The target is gluconokinase from the Microgenomates group, and the sequence shown may be a single domain of it.

Target sequence: MSLIILFGLPGTGKTYVGKIFEKYFDYHFYDGDNDLTEEMKEAIKVQRVFTDKMRDAYFKILISKIQDLKSKHKNLVVAQTFIKEKYRLNLIEKISDAKFVLVEAKKEIREKRLQERVDYPLDLEYARKMELNFDKPIVNHQIIINNNDGEENIKKQIVSVIPP

Starting binder sequence: QLANLDYTPEAMEELFDMWFNMKMAAKRMGLTGTPEYKEIMDQFREMFEQMAEEGGPELADSPEYQLYLEFAAAQ

Predicted complex (target, then binder):
Amino acid sequence: MSLIILFGLPGTGKTYVGKIFEKYFDYHFYDGDNDLTEEMKEAIKVQRVFTDKMRDAYFKILISKIQDLKSKHKNLVVAQTFIKEKYRLNLIEKISDAKFVLVEAKKEIREKRLQERVDYPLDLEYARKMELNFDKPIVNHQIIINNNDGEENIKKQIVSVIPP
Amino acid sequence: QLANLDYTPEAMEELFDMWFNMKMAAKRMGLTGTPEYKEIMDQFREMFEQMAEEGGPELADSPEYQLYLEFAAAQ
């Protein structure tokens, strides 16, 4: 049984990394954005900052969803920003065997990816605000670096973060 | 010096969020050229300046105030 939480700023490529877990390592991939509330979707559309109440409601839904998926899948990988340390700790409290993996990328690479999004380009000032709001992780975690070095590079890093 | 106890990093973050949300709404609605918007932005500027001055280095050097200065200069 393995639960991996891919977290990190927008533009780091959490979904890309998660799909590699799914394609090559027999993980079920779940995109945490599937559970965004209607209030949160509207806030993103108008580039409004999330409140703590919005985050509280969302993470209650997400953690419940992860618990359900964990009962159905031997190996589960979930992608979500987890911008505030509070919710990383809340997840561990409910699911103590979850492993956090921080997905990182150079600032220039993240910003280029965000500007090139077809379906919902993120305003760079809003992205800078999210970067400001990202709590430095205190939770125990490993790191995957996604700097356009190719799929094989990511596969090698995944081998080091999955259980033996 | 009545508001000194209110000058915390959390208060600066809240001020930044209020300002940022107003700025983004005004941009979306095409209102950034109006006198009303300029008055509101001047009020925010005065509040930021007061908090940074009275809150000392903790607030003057805060990431929120520095990002405010960066975004305000880009106007």

None of these binders has been made or tested; all structures and binding effects are computed predictions.

E13Q+N21Y+K23N yields a binder predicted to grip the target far less firmly than the starting design. All three positions lie in the binder's first helix. In the starting model, Glu13 forms a salt bridge with target Lys84, Asn21 hydrogen-bonds to the backbone of target Val49, and Lys23 pairs with target Glu125. The mutant has no reliable bound structure, so its contacts cannot be read. Neutral amides cannot form salt bridges, and tyrosine is probably too long to reproduce the asparagine's backbone bond, but any of these substitutions could be responsible. The starting sequence remains the working design.

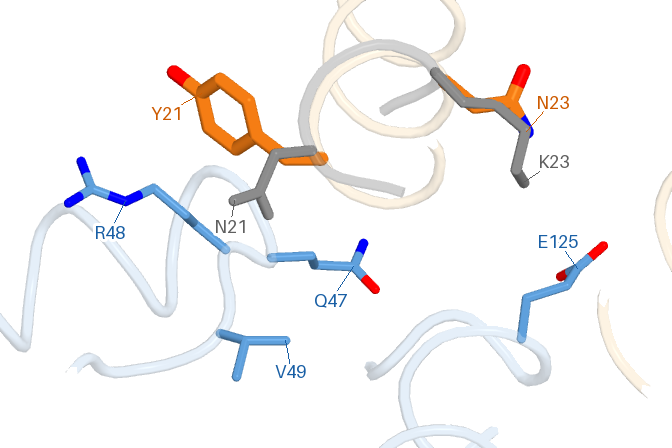
N21Y and K23N near target Gln47, Arg48, Val49 and Glu125, with old side chains in gray, new ones in orange and target residues in blue. The close-ups each come from a single predicted structure, whose polar contacts are dashed; the discussion ignores those that don't recur across predictions.

The binder with P63Y should bind the target much less avidly than the working design. Binder Pro63, in the fourth helix, rests against target Leu132, and with tyrosine there the model finds no convincing placement. A large aromatic ring may not fit where the compact proline does, or the helix may depend on proline for its local shape. Pro63 stays.

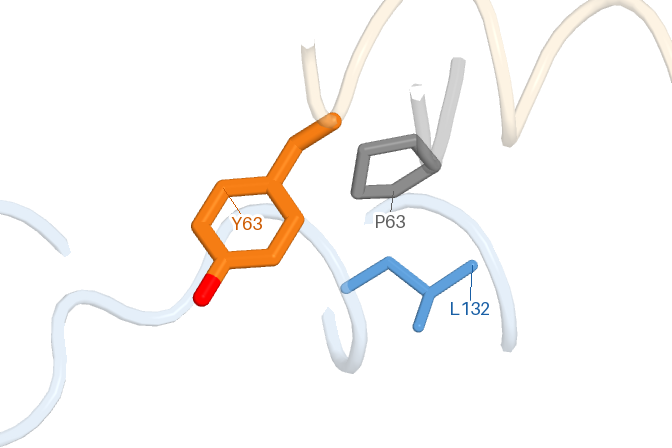
P63Y beside target Leu132.

Judged against the working design, the K23Y mutant's predicted hold on the target is firmer. Binder Lys23 forms a salt bridge with Glu125, on a target helix, whereas Tyr23 both hydrogen-bonds to that glutamate and packs against it. A glutamate offers a short hydrocarbon stem as well as a charged tip, and tyrosine's ring and hydroxyl can use both. That combination seems to be worth more here than an exposed charge pair made by a flexible lysine. K23Y enters the working design.

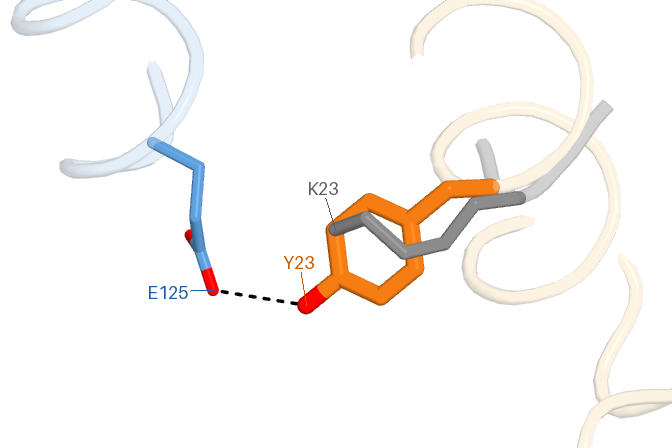
K23Y beside target Glu125.

Once D17N+Y23E+E64Q is introduced, the modelled interaction between binder and target weakens sharply. In the working design, binder Asp17 pairs with target Lys129, Tyr23 engages target Glu125, and Glu64 lies against target Leu132. No trustworthy complex emerges for the mutant. Asn17 lacks the charge that complements Lys129, and Glu23 would bring a negative charge up to the already negative Glu125. Both are plausible liabilities, although the result cannot be divided among the three substitutions. None is kept.

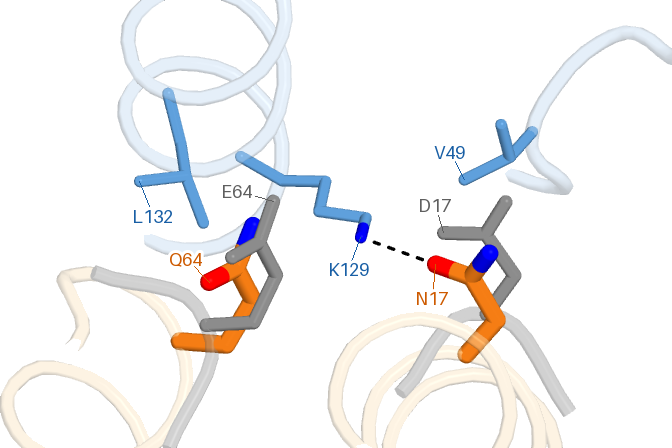
D17N and E64Q with target Val49, Lys129 and Leu132.

The complex formed by the target and the binder bearing R28E is likely much looser than with the working design. Binder Arg28, in the first helix, packs against target Val46 and hydrogen-bonds to its backbone. Glutamate is shorter and cannot donate a hydrogen bond to a backbone carbonyl, and the mutant cannot be placed on the target with confidence. The inference is that this version of the binder relies on Arg28 to secure one edge of the interface, so the arginine is retained.

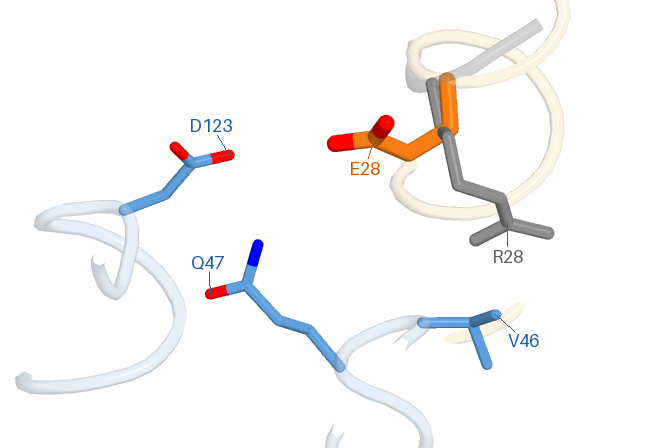
R28E laid onto the earlier design's pose, with target Val46, Gln47 and Asp123.

D17W yields a binder expected to grip the target far less firmly than the working design. It replaces binder Asp17, the salt-bridge partner of target Lys129, with the largest of the side chains, and the bound arrangement becomes uncertain. Tryptophan removes the charge and probably crowds a site suited to a small polar group. Because this is a single substitution, it shows that position 17 is sensitive, though it does not separate charge from size. Asp17 stays.

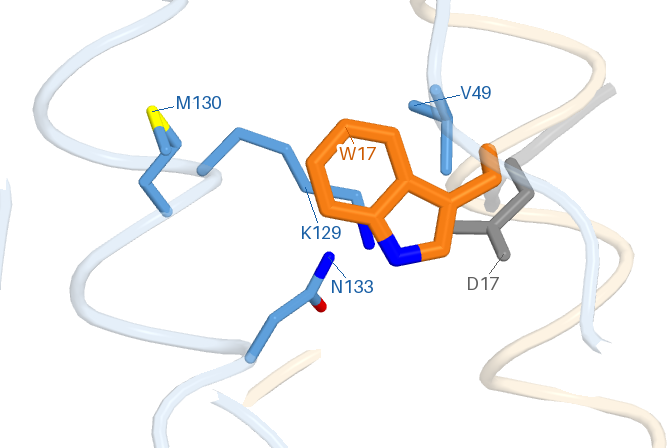
D17W laid onto the earlier design's pose, with target Val49, Lys129, Met130 and Asn133.

The binder with F20Y+E64R+F71N should bind much less avidly than the working design. Binder Phe20 sits at the heart of the interface, against target Val49, Glu125, Tyr126 and Lys129. In the fourth helix, Glu64 touches target Leu132, and Phe71 covers target Glu125 and Arg128. The mutant gives no dependable pose. It adds a hydroxyl to a closely packed ring, puts a positive charge near a basic stretch of the target, and trades a hydrophobic side chain for a small polar one. Each could contribute, and all three are dropped.

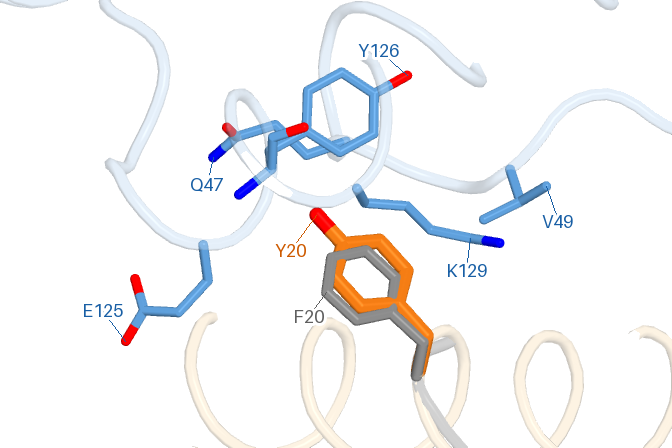
F20Y laid onto the earlier design's pose, with target Gln47, Val49, Glu125, Tyr126 and Lys129.

Judged against the working design, the E54K+G55L+E64Q mutant's computed hold on the target is firmer. Binder Glu64 only packs against target Leu132, whereas Gln64 hydrogen-bonds to target Lys129 and Asn133, a role that suits an amide able both to donate and to accept. Binder Asp17 also gains a hydrogen bond to Asn133. On the other side of the balance, binder Phe16 no longer packs on Lys129, Phe71 loses target Arg128, and Glu13 comes near the like-charged target Asp135.

Positions 54 and 55, in the binder's second helix, make no lasting contact with the target before or after, although leucine in place of glycine may steady that helix. Gln64 is the most visible explanation, but it is not isolated, and its presence in D17N+Y23E+E64Q shows that it does not guarantee a gain. All three substitutions are carried forward.

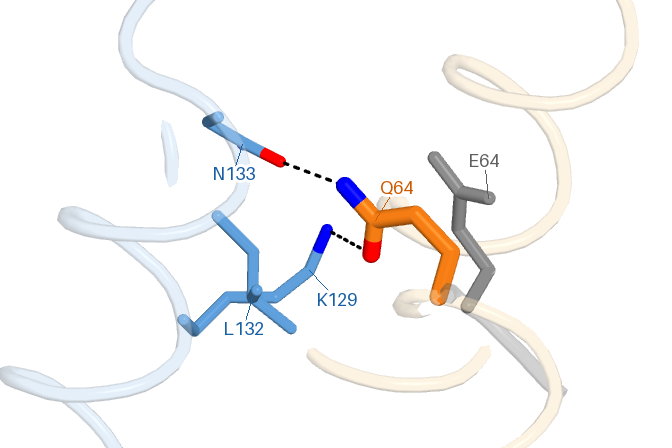
E64Q with target Lys129, Leu132 and Asn133.

Once A3E is introduced, the predicted interaction persists essentially unaltered. Binder position 3 lies in a loop near the amino terminus, and neither alanine nor glutamate there keeps any contact with the target. The added charge presumably just meets solvent. The working design keeps Ala3.

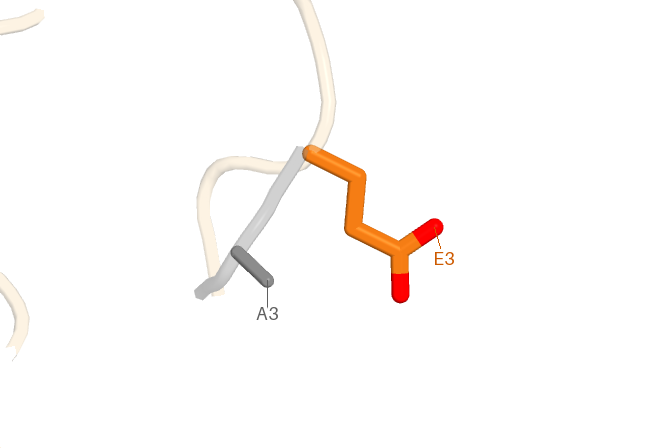
A3E, with no target residue close enough to be drawn.

The complex with the binder bearing F20V+L67A is likely far looser than with the working design. Binder Phe20 fills the space among target Val49, Glu125, Tyr126 and Lys129, while Leu67, in the fourth helix, packs on Lys129 and Leu132. With both side chains cut back, no credible complex is modelled. Valine and alanine are still nonpolar, but they probably cannot reach the same surfaces, leaving gaps under both binding helices. Their separate costs are unknown, and neither is adopted.

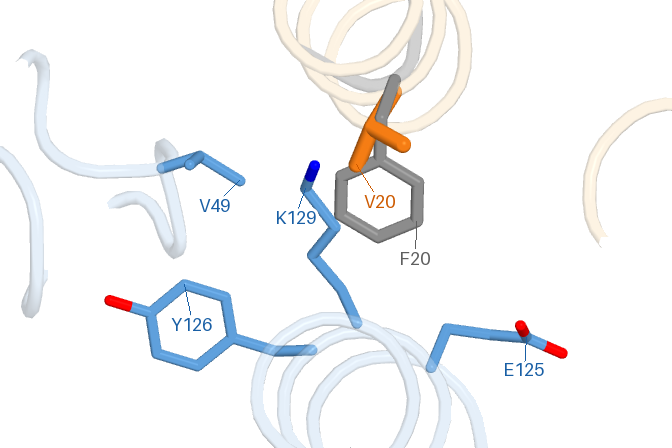
F20V with target Val49, Glu125, Tyr126 and Lys129.

L67F yields a binder predicted to grip the target more firmly than the working design. Binder Phe67 keeps the leucine's contacts with target Lys129 and Leu132 and extends to Arg128. The long stems of arginine and lysine, together with Leu132, make a largely hydrocarbon surface on this target helix, which a broad ring probably covers better than leucine does. Binder Pro63 loses its packing on Leu132, evidently an affordable cost. Phe67 joins the working design.

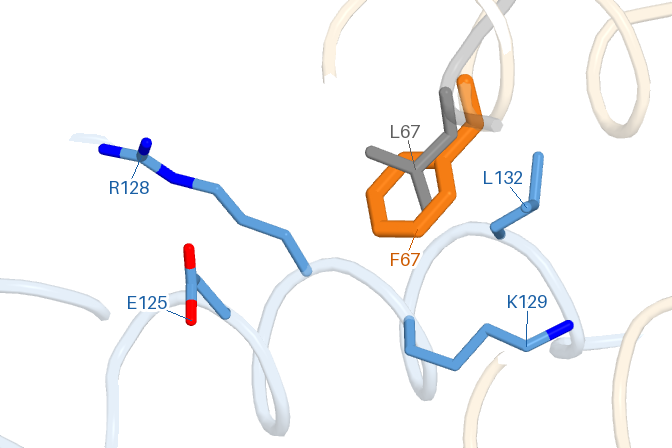
L67F with target Glu125, Arg128, Lys129 and Leu132.

The binder with Y23V+M24F+F67Y should bind far less avidly than the working design. Before the change, binder Tyr23 engages target Glu125, Met24 lies against target loop residues Gln47 and Asp123, and Phe67 covers target Arg128, Lys129 and Leu132. Afterward the model cannot settle on a binding mode. Valine has neither the reach nor the hydroxyl of Tyr23, phenylalanine is less adaptable than methionine, and Tyr67 brings a polar tip to a packing site. Which matters most is unresolved, and the working design is unchanged.

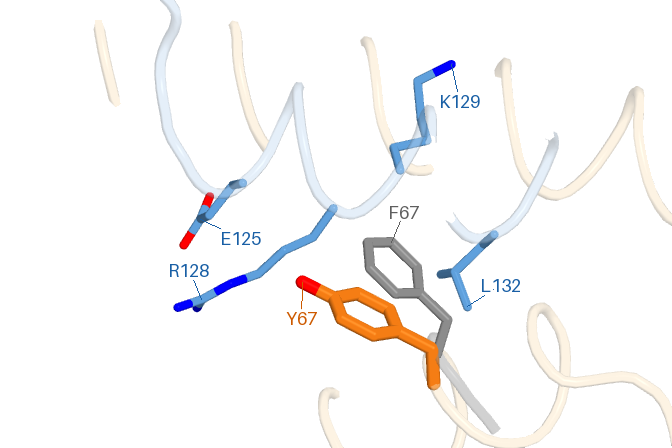
F67Y with target Glu125, Arg128, Lys129 and Leu132.

Judged against the working design, the F71L+A74K mutant's modelled hold is firmer. Both positions are near the end of the binder's fourth helix. Leu71 packs on target Glu125 just as Phe71 does, so an aromatic ring appears unnecessary there. Ala74 has no steady partner, but Lys74 is long enough to form a salt bridge with Glu125. This gives the glutamate a further positive partner while binder Tyr23 stays in place. The new bridge is the likeliest source of the gain, though neither substitution is examined alone. Both are carried forward.

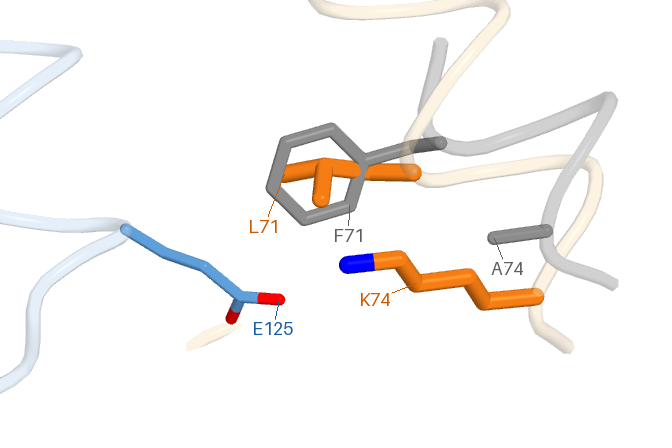
F71L and A74K beside target Glu125.

Once E13Q+D17H+E70D is introduced, the computed interaction weakens greatly. In the working design, binder Glu13 pairs with target Lys84, Glu70 pairs with target Arg128, and Asp17 pairs with target Lys129 while also touching Val49 and hydrogen-bonding to Asn133. The mutant adopts a different pose, in which Gln13 only grazes target Ile138, and His17 and Asp70 have no stable partners. Two acids are removed and the third is shortened, which suggests that these charge pairs collectively help position the binder. The substitutions are not kept.

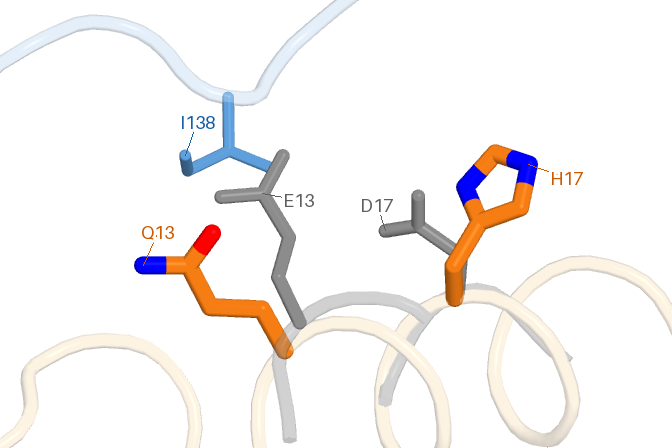
D17H and E13Q with target Ile138, the old binder laid onto the new pose.

The complex with the binder bearing F20Y is likely looser than with the working design. Binder Tyr20 still packs on target Val49, Tyr126 and Lys129, and it adds a hydrogen bond to the Tyr126 backbone, but it loses the contact with Glu125. Its neighbours also give up packing: binder Asn21 on Val49, Tyr23 on Glu125, and Met24 on target Asp123. Making room for the hydroxyl seems to disturb the seating of the first helix by more than the new bond repays. Phe20 stays.

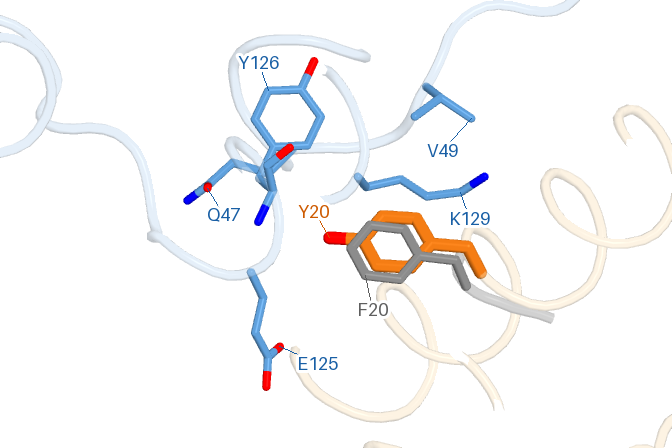
F20Y with target Gln47, Val49, Glu125, Tyr126 and Lys129.

A11G yields a binder expected to grip the target about as firmly as the working design. Position 11 is in the binder's first helix but does not engage the target with either residue. Glycine generally makes a helix less stable, yet no clear penalty appears here. Ala11 is retained.

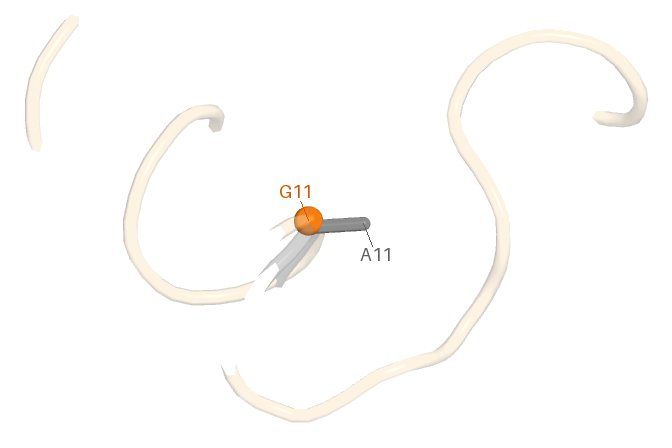
A11G, with no target residue near enough to be drawn.

The binder with E13D+F16Y+R28E should bind about as avidly as the working design. Binder Asp13 preserves the salt bridge to target Lys84 and remains near the like-charged Asp135. Tyr16, like Phe16, only brushes target Lys129. Arg28, which by now packs on target Val46 without the backbone bond, gives way to a glutamate that pairs with target Arg48. Binder Met24 gains packing on Arg48 and Gln64 bonds to the backbone of target Leu132, while Asn21 loses packing on Val49.

R28E alone carries a large predicted cost in the earlier background, so its effect appears to depend on context. The interface may now be better supported elsewhere, or the accompanying substitutions may compensate. With no net gain, this mutant is set aside.

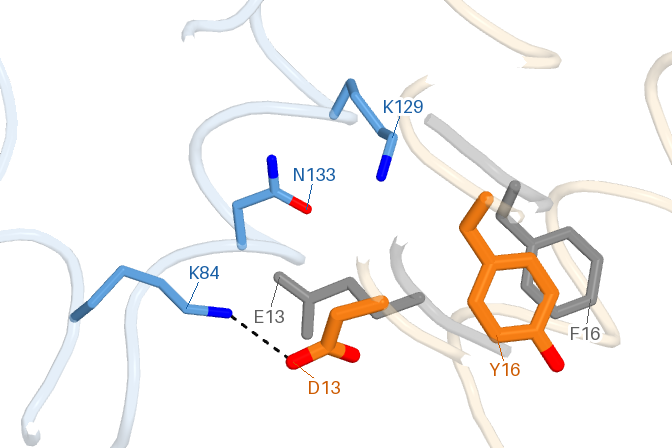
E13D and F16Y with target Lys84, Lys129 and Asn133.

Judged against the working design, the I40M mutant's predicted hold is neither firmer nor looser to any clear degree. Binder position 40 is in the second helix, and neither isoleucine nor methionine there makes sustained contact with the target. The exchange of similarly sized hydrophobic residues appears tolerated, and Ile40 stays.

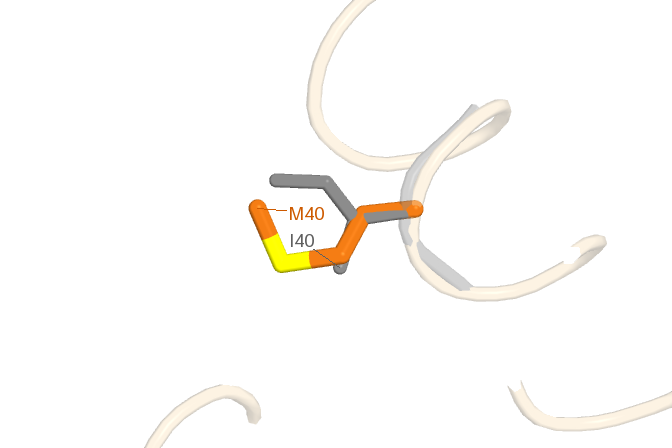
I40M, with no target residue within drawing range.

The best design overall carries K23Y+E54K+G55L+E64Q+L67F+F71L+A74K. Its interface is modelled with confidence, and it is predicted to bind far more strongly than the starting binder.

Final binder sequence: QLANLDYTPEAMEELFDMWFNMYMAAKRMGLTGTPEYKEIMDQFREMFEQMAEKLGPELADSPQYQFYLELAAKQ

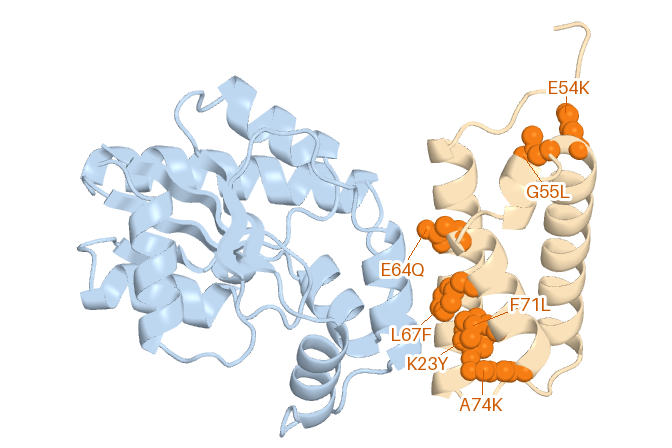
The whole final complex, with the target in pale blue, the binder in pale orange and side chains that differ from the start as orange spheres.

The predictions favor a binder whose first and fourth helices cover the target helix from Glu125 to Asn133 and reach the stretch from Val46 to Val49. The center calls for nonpolar bulk: phenylalanine at binder position 20, among target Val49, Tyr126 and Lys129, and phenylalanine at 67, across target Arg128, Lys129 and Leu132. Target Glu125 is best served by a mixture of packing and polar partners, namely binder Tyr23, Leu71, Lys27 and Lys74.

Around this core, the favored designs keep acids at binder positions 13, 17 and 70, facing target Lys84, Lys129 and Arg128. Aspartate appears acceptable at 13. Binder Gln64 supplies hydrogen bonds to Lys129 and Asn133, Asn21 holds the Val49 backbone, and Met24 packs on Gln47 and Asp123. Arginine is the safer choice at 28, since glutamate is tolerated only in one later combination.

The predictions argue against large aromatics at binder positions 17 and 63, a hydroxyl on the ring at 20, shrinking 20 and 67 together, and disturbing several charge pairs at once. The substitutions at 3, 11 and 40, away from the target, make little predicted difference. Binder Glu13 and Glu14 still lie near the like-charged target Asp135 and Asp52, respectively; relieving this may help, provided the pairing with Lys84 survives.